# Substitutions at the interface of a nanobody with a DNA alkylation repair protein

The nanobody covered a surface of helices and connecting loops on its target, a DNA alkylation repair protein from Actinomycetes. Aliphatic and aromatic side chains lay there beside charged residues and glycine-containing loops with accessible backbone. All structures and outcomes described here were computed predictions, not experimental measurements.

Target sequence: MGGTEWTADRVLAELTPGMRMRDLFDTAKAATRIAPDELDRLFAEPSYEARLAAVCILDFQARHRLGDLALRETYLRHHDRIDNWGMVDRAAPRVIGATVIGGPYDVLHELAKSPDPYRRRTAMTAPLWFVKYGDDTDVRAGIMIAEVLHADPDPLVHKPVGIYLAHAGDRLPEPLTGFLDKHGTTMPRASYRIAVRKRRPTDSD

Starting nanobody: EVQLVESGGGLVQAGGSLRLSCVASGITLSRYINAWYRQPPGNERDWVATIIGGNTFYADSVKGRFTVSRDNAKNTLYLQMNSLEPEDTATYYCWDNRNQIWGQGTLVTVSS

Backbone model:
Amino acid sequence: MGGTEWTADRVLAELTPGMRMRDLFDTAKAATRIAPDELDRLFAEPSYEARLAAVCILDFQARHRLGDLALRETYLRHHDRIDNWGMVDRAAPRVIGATVIGGPYDVLHELAKSPDPYRRRTAMTAPLWFVKYGDDTDVRAGIMIAEVLHADPDPLVHKPVGIYLAHAGDRLPEPLTGFLDKHGTTMPRASYRIAVRKRRPTDSD
Amino acid sequence: EVQLVESGGGLVQAGGSLRLSCVASGITLSRYINAWYRQPPGNERDWVATIIGGNTFYADSVKGRFTVSRDNAKNTLYLQMNSLEPEDTATYYCWDNRNQIWGQGTLVTVSS
């Protein structure tokens, strides 16, 4: 195994329908040295497990290549194949978010304006990286993405908006308060409920 | 122009220590992502350590032995390498994500 290179065919041989997610993650983690053109082949596969494995491989690669634009390019090039919320949530913070920390943030705005709700979900999920590793300027940039998406019609976008705002509010309470004053009545209820849940967990304390 | 220049490599006995430096010129090493990689003789370049603001990350093979740090006033990224093993023999490169540039590398040789 150590002397044999990983190929798309080798990854596919490890995948079975209905397999445990842990086993899929273990395969993806083992396959991080797969060549870029073989990873492209894996994204081209019709099966959900193959495409999820490809996304997981990319995310594991990013752990050791944080901020690498080639990994972002691979994610974006295949975004039509990244068409499940779990695929987006798995990879967007590390693969995309790490490349935009510190600015410029243009790629997030381009994704946020896409007619594809999975690309819009990427735009809002990627900035979760900022909440953990970014400075206040980065966190505010993610709030600007949430402003673009706050009334998005697609449920795929509602939860990420709420989650981002809840975490951003822990860092920047006054910007969140201002956001909710301005947009709270137009936000989907699901987004609003999530955004405010953490804000008052200990009011009675 | 924009450069990353590594220094501090050399020959050291197993169990010894070295401190690598990477000085940036033409850019400011700020709070962005910086990393160390290494290329063992005849092998591909492997990730070693990354610093993101105040957060550090390490490859399993160096965890507990190596420490990455950054001095913003000196515009310098450091890699402190302790308990060196012959398997640590490699050319060490620093990398800056904002400019997507590599340094020229500094050779570390660990003798048994």

Residues were numbered sequentially along each chain, not by an antibody scheme. Initially, the binder's CDR1 loop met target Leu66, Ala98, Ile101 and Gly102, CDR2 rested against target Tyr133, and CDR3 reached target Gly67, Leu69 and Gly102. Each variant was built from and compared with the best design so far, termed the reference.

## 1. Tyr32Met

Introducing Tyr32Met was predicted to weaken binding. In CDR1, Tyr32 had rested against target Gly102 and hydrogen-bonded to its backbone, whereas methionine made no lasting contact. A flat ring probably suited this exposed backbone better than a flexible chain did.

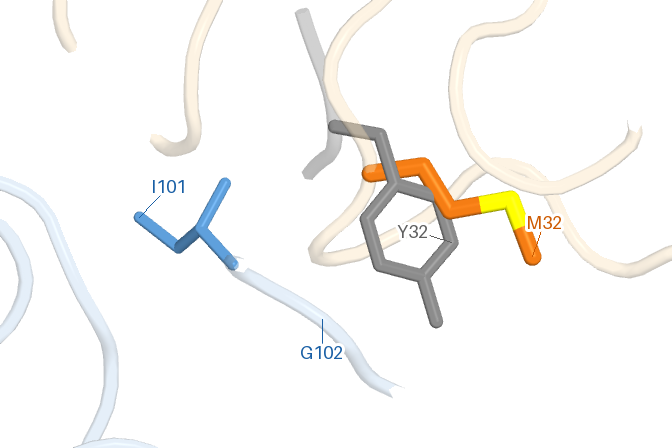
Tyr32Met near target Ile101 and Gly102, with the old side chain in gray, the new one in orange and target residues in blue. Dashes in these pictures mark polar contacts in a single prediction; the discussion ignores those that don't recur across predictions.

## 2. Tyr32Leu + Ile33Asn

If tested, Tyr32Leu + Ile33Asn was expected to fall far behind the reference. The original CDR1 pair had covered target Gly102 and a hydrophobic patch of Leu66, Ala98 and Ile101. The variant could not be placed reliably, leaving its contacts unknown. A polar amide might suit that patch poorly, but the two effects were not separated here.

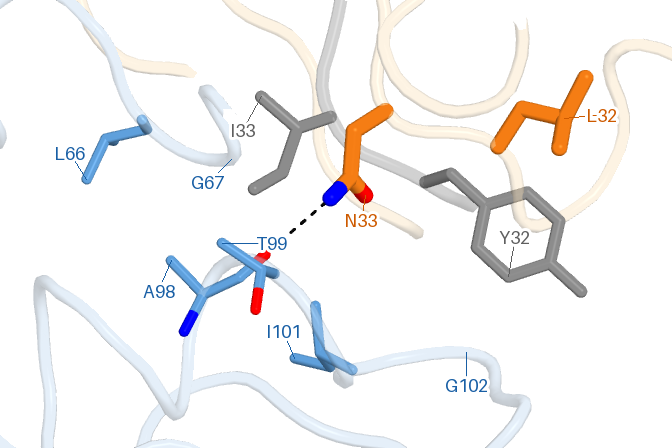
Tyr32Leu + Ile33Asn near target Leu66, Ala98, Ile101 and Gly102.

## 3. Tyr32Leu

The computed verdict on Tyr32Leu was greatly reduced binding. Even with binder Ile33 intact, exchanging the tyrosine that met target Gly102 left no dependable binding geometry. As with methionine, hydrophobicity alone appeared insufficient to replace the aromatic side chain.

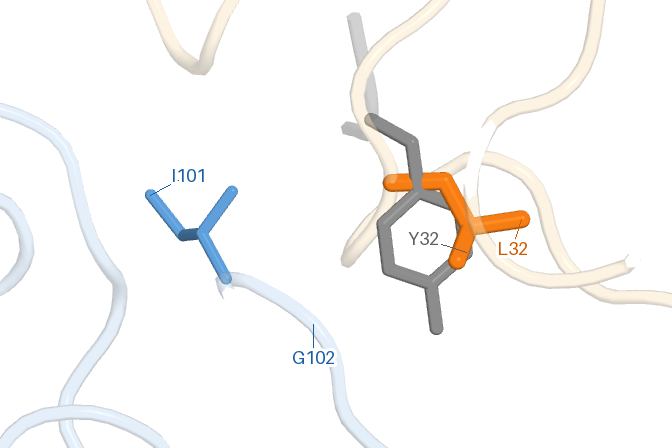
Tyr32Leu beside target Ile101 and Gly102.

## 4. Thr50Ile + Ile52Tyr

With Thr50Ile + Ile52Tyr introduced, binding was predicted to weaken sharply. Both original CDR2 residues had grazed target Leu66, and binder Ile52 had also approached target Ile101, Trp129 and Tyr133. The added bulk may have been hard to accommodate, although the modelled complex was too uncertain to show this.

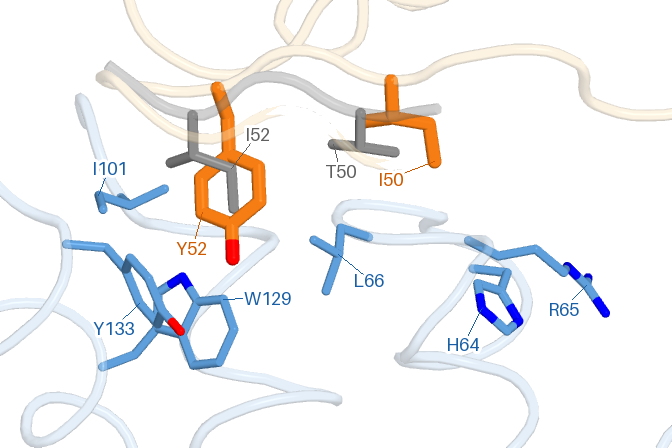
Thr50Ile + Ile52Tyr near target Leu66, Ile101, Trp129 and Tyr133.

## 5. Ile52Met + Asn97Gln

Ile52Met + Asn97Gln was expected to come out ahead of the reference. In CDR2, Met52 settled against target Ile101, Trp129 and Tyr133, which isoleucine had only brushed. In CDR3, Gln97 kept the contact with target Gly67 and added a hydrogen bond to its backbone, while binder Ile33 lost contact with target Ile101. Both new side chains had greater reach, which may have closed small gaps, but neither was assessed alone. The pair was carried forward.

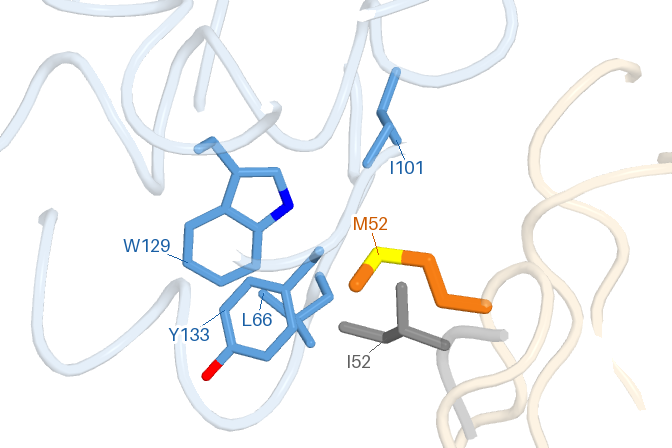
Ile52Met among target Leu66, Ile101, Trp129 and Tyr133.

## 6. Gly53His + Asn55Gly

The predicted verdict on Gly53His + Asn55Gly was improved binding. In CDR2, His53 lay against target Gly134 and Asp135, where glycine had made no stable contact. Gly55 gave up the asparagine's hydrogen bond to the backbone of target Tyr133 and most of its packing there.

Elsewhere, binder Arg31 gained a hydrogen bond to target Tyr105 and contact with Thr137, and binder Ile33 met target Ala98, although Gln97 lost its bond to target Gly67. The benefit may therefore have involved a wider resettling of the interface. This variant became the reference.

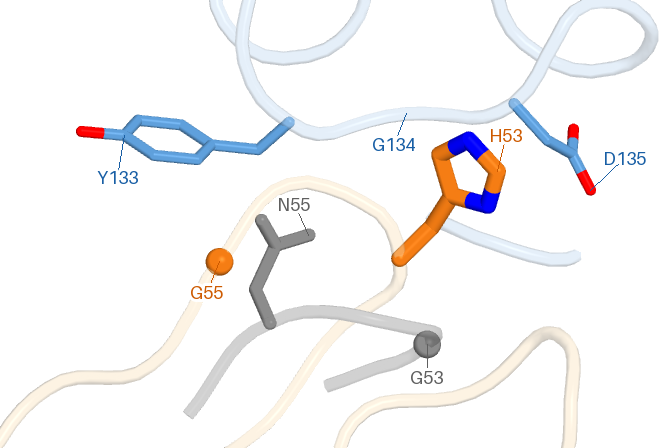
Gly53His + Asn55Gly beside target Tyr133, Gly134 and Asp135.

## 7. Thr50Leu + Gly54Arg

Introducing Thr50Leu + Gly54Arg was predicted to weaken binding greatly. In CDR2, Leu50 still touched target Leu66, and Arg54 preserved the main-chain hydrogen bond with target Tyr133. However, the arginine also lay against target Tyr133 and Arg171, bringing two positive charges together, a plausible source of repulsion. In CDR3, Trp95 lost contact with target Asp68, and Gln100 lost its bonds to target Gly67 and Leu69.

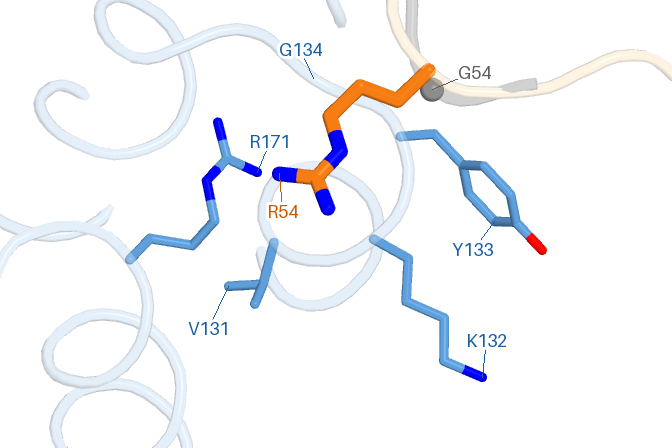
Gly54Arg near target Lys132, Tyr133, Gly134 and Arg171.

## 8. Thr50Leu + Phe57Tyr

If tested, Thr50Leu + Phe57Tyr was expected to trail far behind the reference. In CDR2, Thr50 had contacted target Leu66, and Phe57 had nestled against target Leu66, Trp129 and Tyr133. No trustworthy arrangement emerged for the variant. Burying a hydroxyl in that cluster could be costly, but Thr50Leu, shared with the preceding variant, was an equally possible cause.

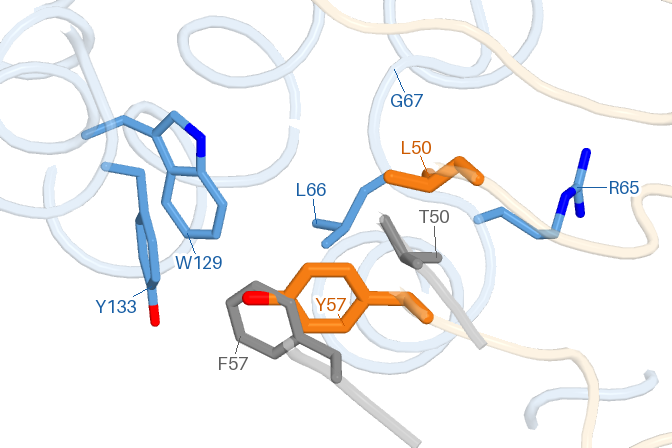
Thr50Leu + Phe57Tyr near target Leu66, Trp129 and Tyr133.

## 9. Arg31Leu + Gly55Arg

The modelled verdict on Arg31Leu + Gly55Arg was severely reduced binding. In CDR1, Arg31 had formed salt bridges with target Asp135 and Asp138, hydrogen-bonded to Tyr105 and the Gly102 backbone, and leaned against Gly102 and Thr137. Leucine, shorter and uncharged, retained none of this. In CDR2, Arg55 gained contact with target Tyr133 and a bond to the Lys132 backbone, but binder Ile33, Met52 and His53 each lost some packing. The losses probably outweighed these gains.

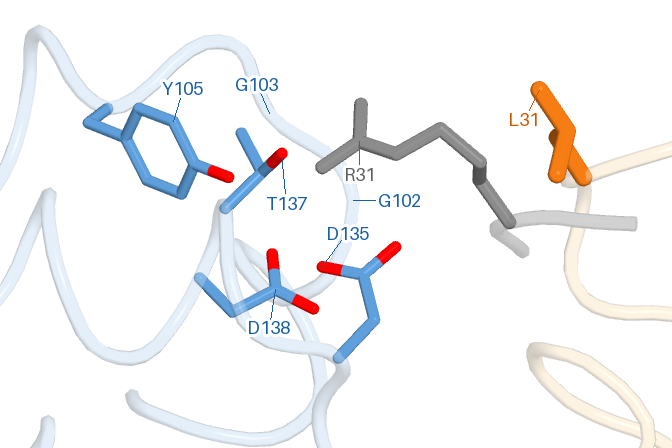
Arg31Leu near target Gly102, Tyr105, Asp135, Thr137 and Asp138.

## 10. Tyr32Arg + Ile33Gly

With Tyr32Arg + Ile33Gly in the binder, much weaker binding was predicted. Tyr32 had lain against target Gly102 and Ile33 against target Ala98, and neither replacement held a persistent contact. Binder Gln97 gained a bond to the Ala98 backbone, but binder Arg31, Trp95 and Gln100 all lost interactions, suggesting that CDR1 packing helped to position other parts of the interface.

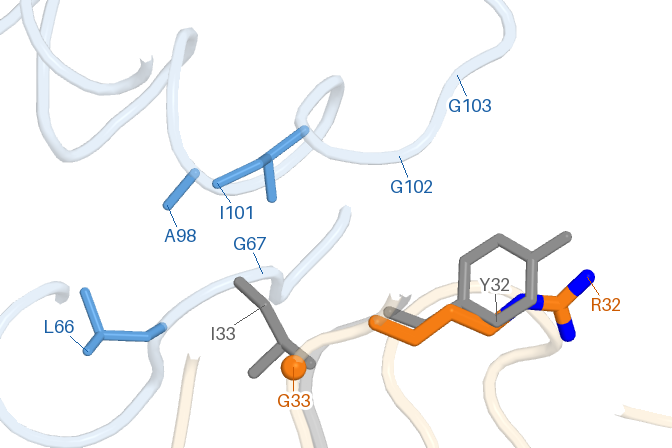
Tyr32Arg + Ile33Gly near target Leu66, Ala98, Ile101 and Gly102.

## 11. Thr50Arg

Thr50Arg was expected to finish behind the reference. Arginine maintained contact with target Leu66 and bonded to the backbone of target Arg63, while binder His53 gained interactions with target Tyr133 and Gly134. However, binder Gly54 lost its main-chain bond with Tyr133, and Phe57 parted from target Leu66 and Trp129. A larger residue at position 50 seemed to disturb the rest of CDR2, consistent with the isoleucine and leucine variants.

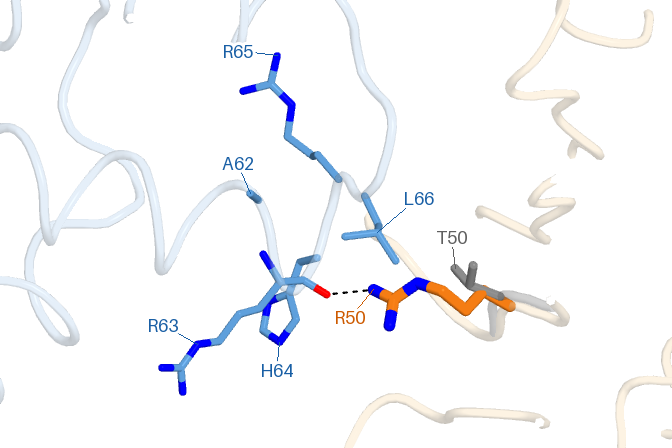
Thr50Arg beside target Arg63, His64, Arg65 and Leu66.

## 12. Gln100Ile

The computed verdict on Gln100Ile was a large reduction in binding. In CDR3, the glutamine had contacted target Leu69 and hydrogen-bonded to the backbone of Gly67 and Leu69. Isoleucine preserved the packing, but its hydrocarbon side chain could not form those bonds. This single substitution thus pointed to the amide as the important feature.

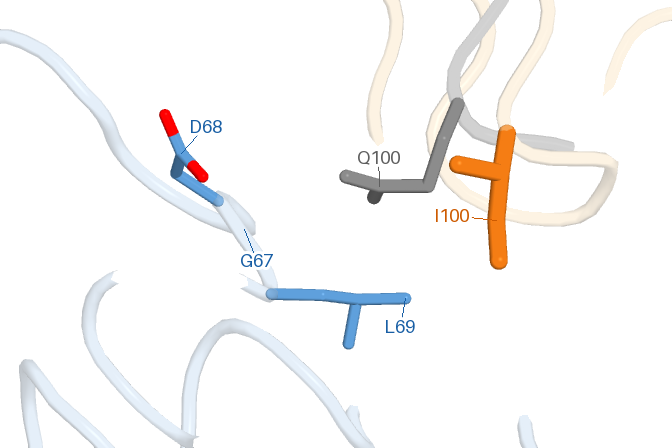
Gln100Ile beside target Gly67, Asp68 and Leu69.

## 13. Asn34Thr

Introducing Asn34Thr was predicted to improve binding. Neither residue at this CDR1 position engaged the target consistently, and the only other change was that binder Met52 lost contact with target Leu66. The contacts therefore did not explain the gain. Thr34 was retained in the new reference.

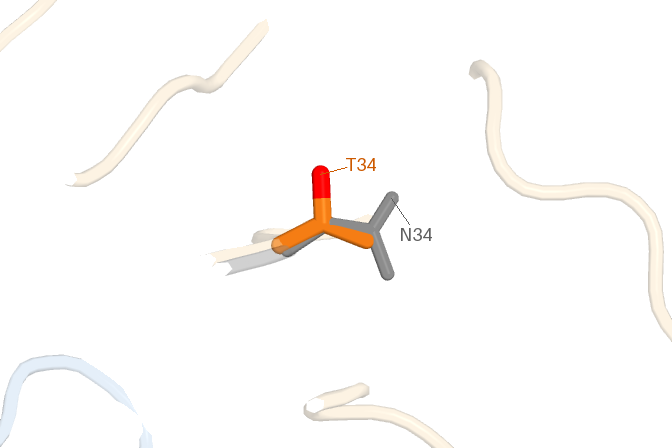
Asn34Thr, with no target residue near enough to be drawn.

## 14. Tyr32Val + Met52Ile

If tested, Tyr32Val + Met52Ile was expected to come out far behind the reference. Val32 merely skimmed target Ile101 in place of the tyrosine's contact with Gly102, whereas Ile52 still met target Trp129 and Tyr133. Despite new interactions by binder His53 and Gln97, framework Glu44 and Asp46 lost their salt bridges to target Arg33, and binder Phe57 left target Trp129. The result agreed with earlier replacements of Tyr32, although Met52Ile may have contributed.

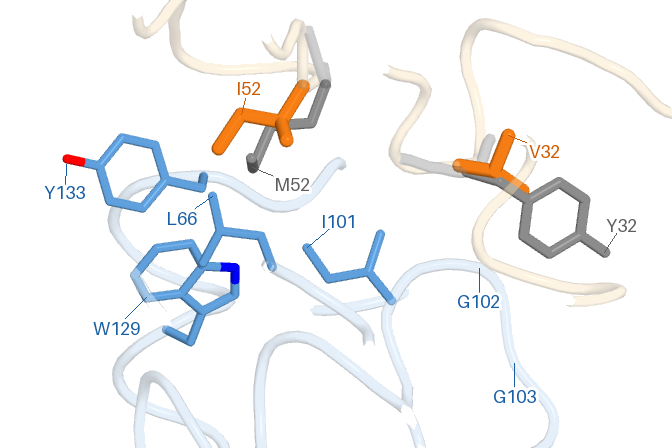
Tyr32Val + Met52Ile near target Ile101, Gly102, Trp129 and Tyr133.

## 15. Met52Ile + Gln97Asn

The predicted verdict on Met52Ile + Gln97Asn, which restored two starting residues, was greatly reduced binding. Binder Gln97 had by now bonded to the backbone of target Thr99 and Ile101; the shorter asparagine bonded to Ala98 instead, while still touching Gly67. Ile52 kept contact with target Trp129 and Tyr133, and binder His53 and Arg98 gained interactions, but Phe57 again lost Trp129. The result supported the longer pair without distinguishing between its members.

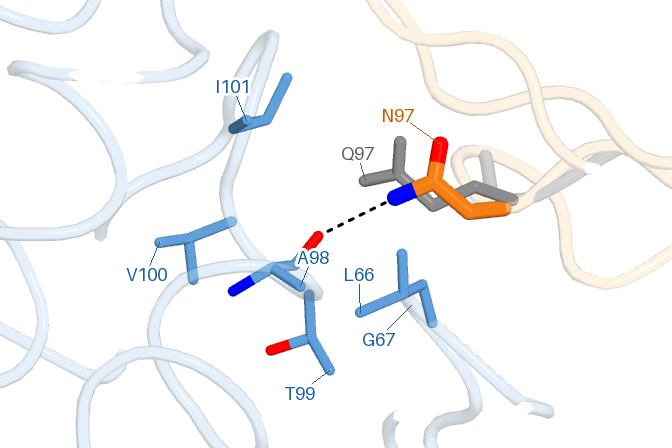
Gln97Asn near target Gly67, Ala98, Thr99 and Ile101.

## 16. His53Gly + Gln97Asn

Introducing His53Gly + Gln97Asn was predicted to weaken binding severely. Gly53 surrendered the histidine's packing against target Gly134 and Asp135 and only grazed Tyr133. Asn97 still touched target Gly67 but lacked the bonds to Thr99 and Ile101. Binder Asp46, Trp95 and Gln100 also lost interactions, which gains by Ile33 and Arg98 apparently did not offset. Reduced reach at either substituted position could have been responsible.

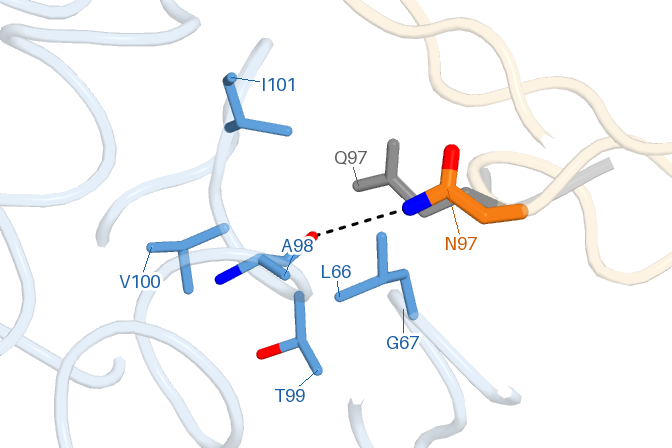
Gln97Asn beside target Gly67, Thr99, Val100 and Ile101.

## The final design and the preferences of the target

The best design was variant 13, which combined Asn34Thr + Ile52Met + Gly53His + Asn55Gly + Asn97Gln. It was predicted to bind far better than the starting nanobody, and its interface was modelled with confidence.

Final nanobody: EVQLVESGGGLVQAGGSLRLSCVASGITLSRYITAWYRQPPGNERDWVATIMHGGTFYADSVKGRFTVSRDNAKNTLYLQMNSLEPEDTATYYCWDQRNQIWGQGTLVTVSS

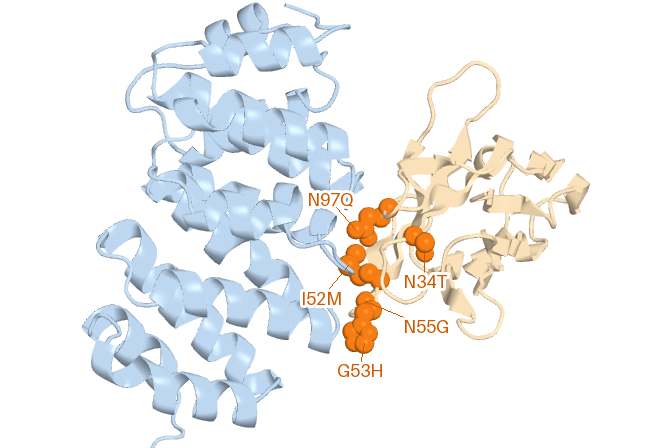
The final complex, with the target in pale blue, the binder in pale orange and the side chains that differ from the start as orange spheres.

In CDR1, the predictions favored arginine at position 31, opposite target Asp135 and Asp138, tyrosine at 32 against target Gly102, and a hydrophobic Ile33 over target Leu66 and Ala98. Threonine was preferred at 34 for reasons that remained unclear.

In CDR2, they favored Met52 and Phe57 against target Trp129 and Tyr133, and His53 along target Gly134 and Asp135, with small residues at 50, 54 and 55. In CDR3, glutamines at 97 and 100 supplied amides able to reach the target backbone, while Trp95 covered target Gly67 and Asp68. In the framework, Glu44 and Asp46 paired with target Arg33, and Tyr37 and Trp47 met target His64. These framework residues and Trp95 were never varied, and many of the other preferences rested on paired substitutions.

The predictions argued against replacing binder Tyr32, enlarging position 50 or removing the amide at 100 and, less directly, against placing positive charge beside target Arg171. Overall, they favored a binder that matched the target's hydrophobic cluster without crowding it and offered hydrogen bonds to the exposed backbone around it.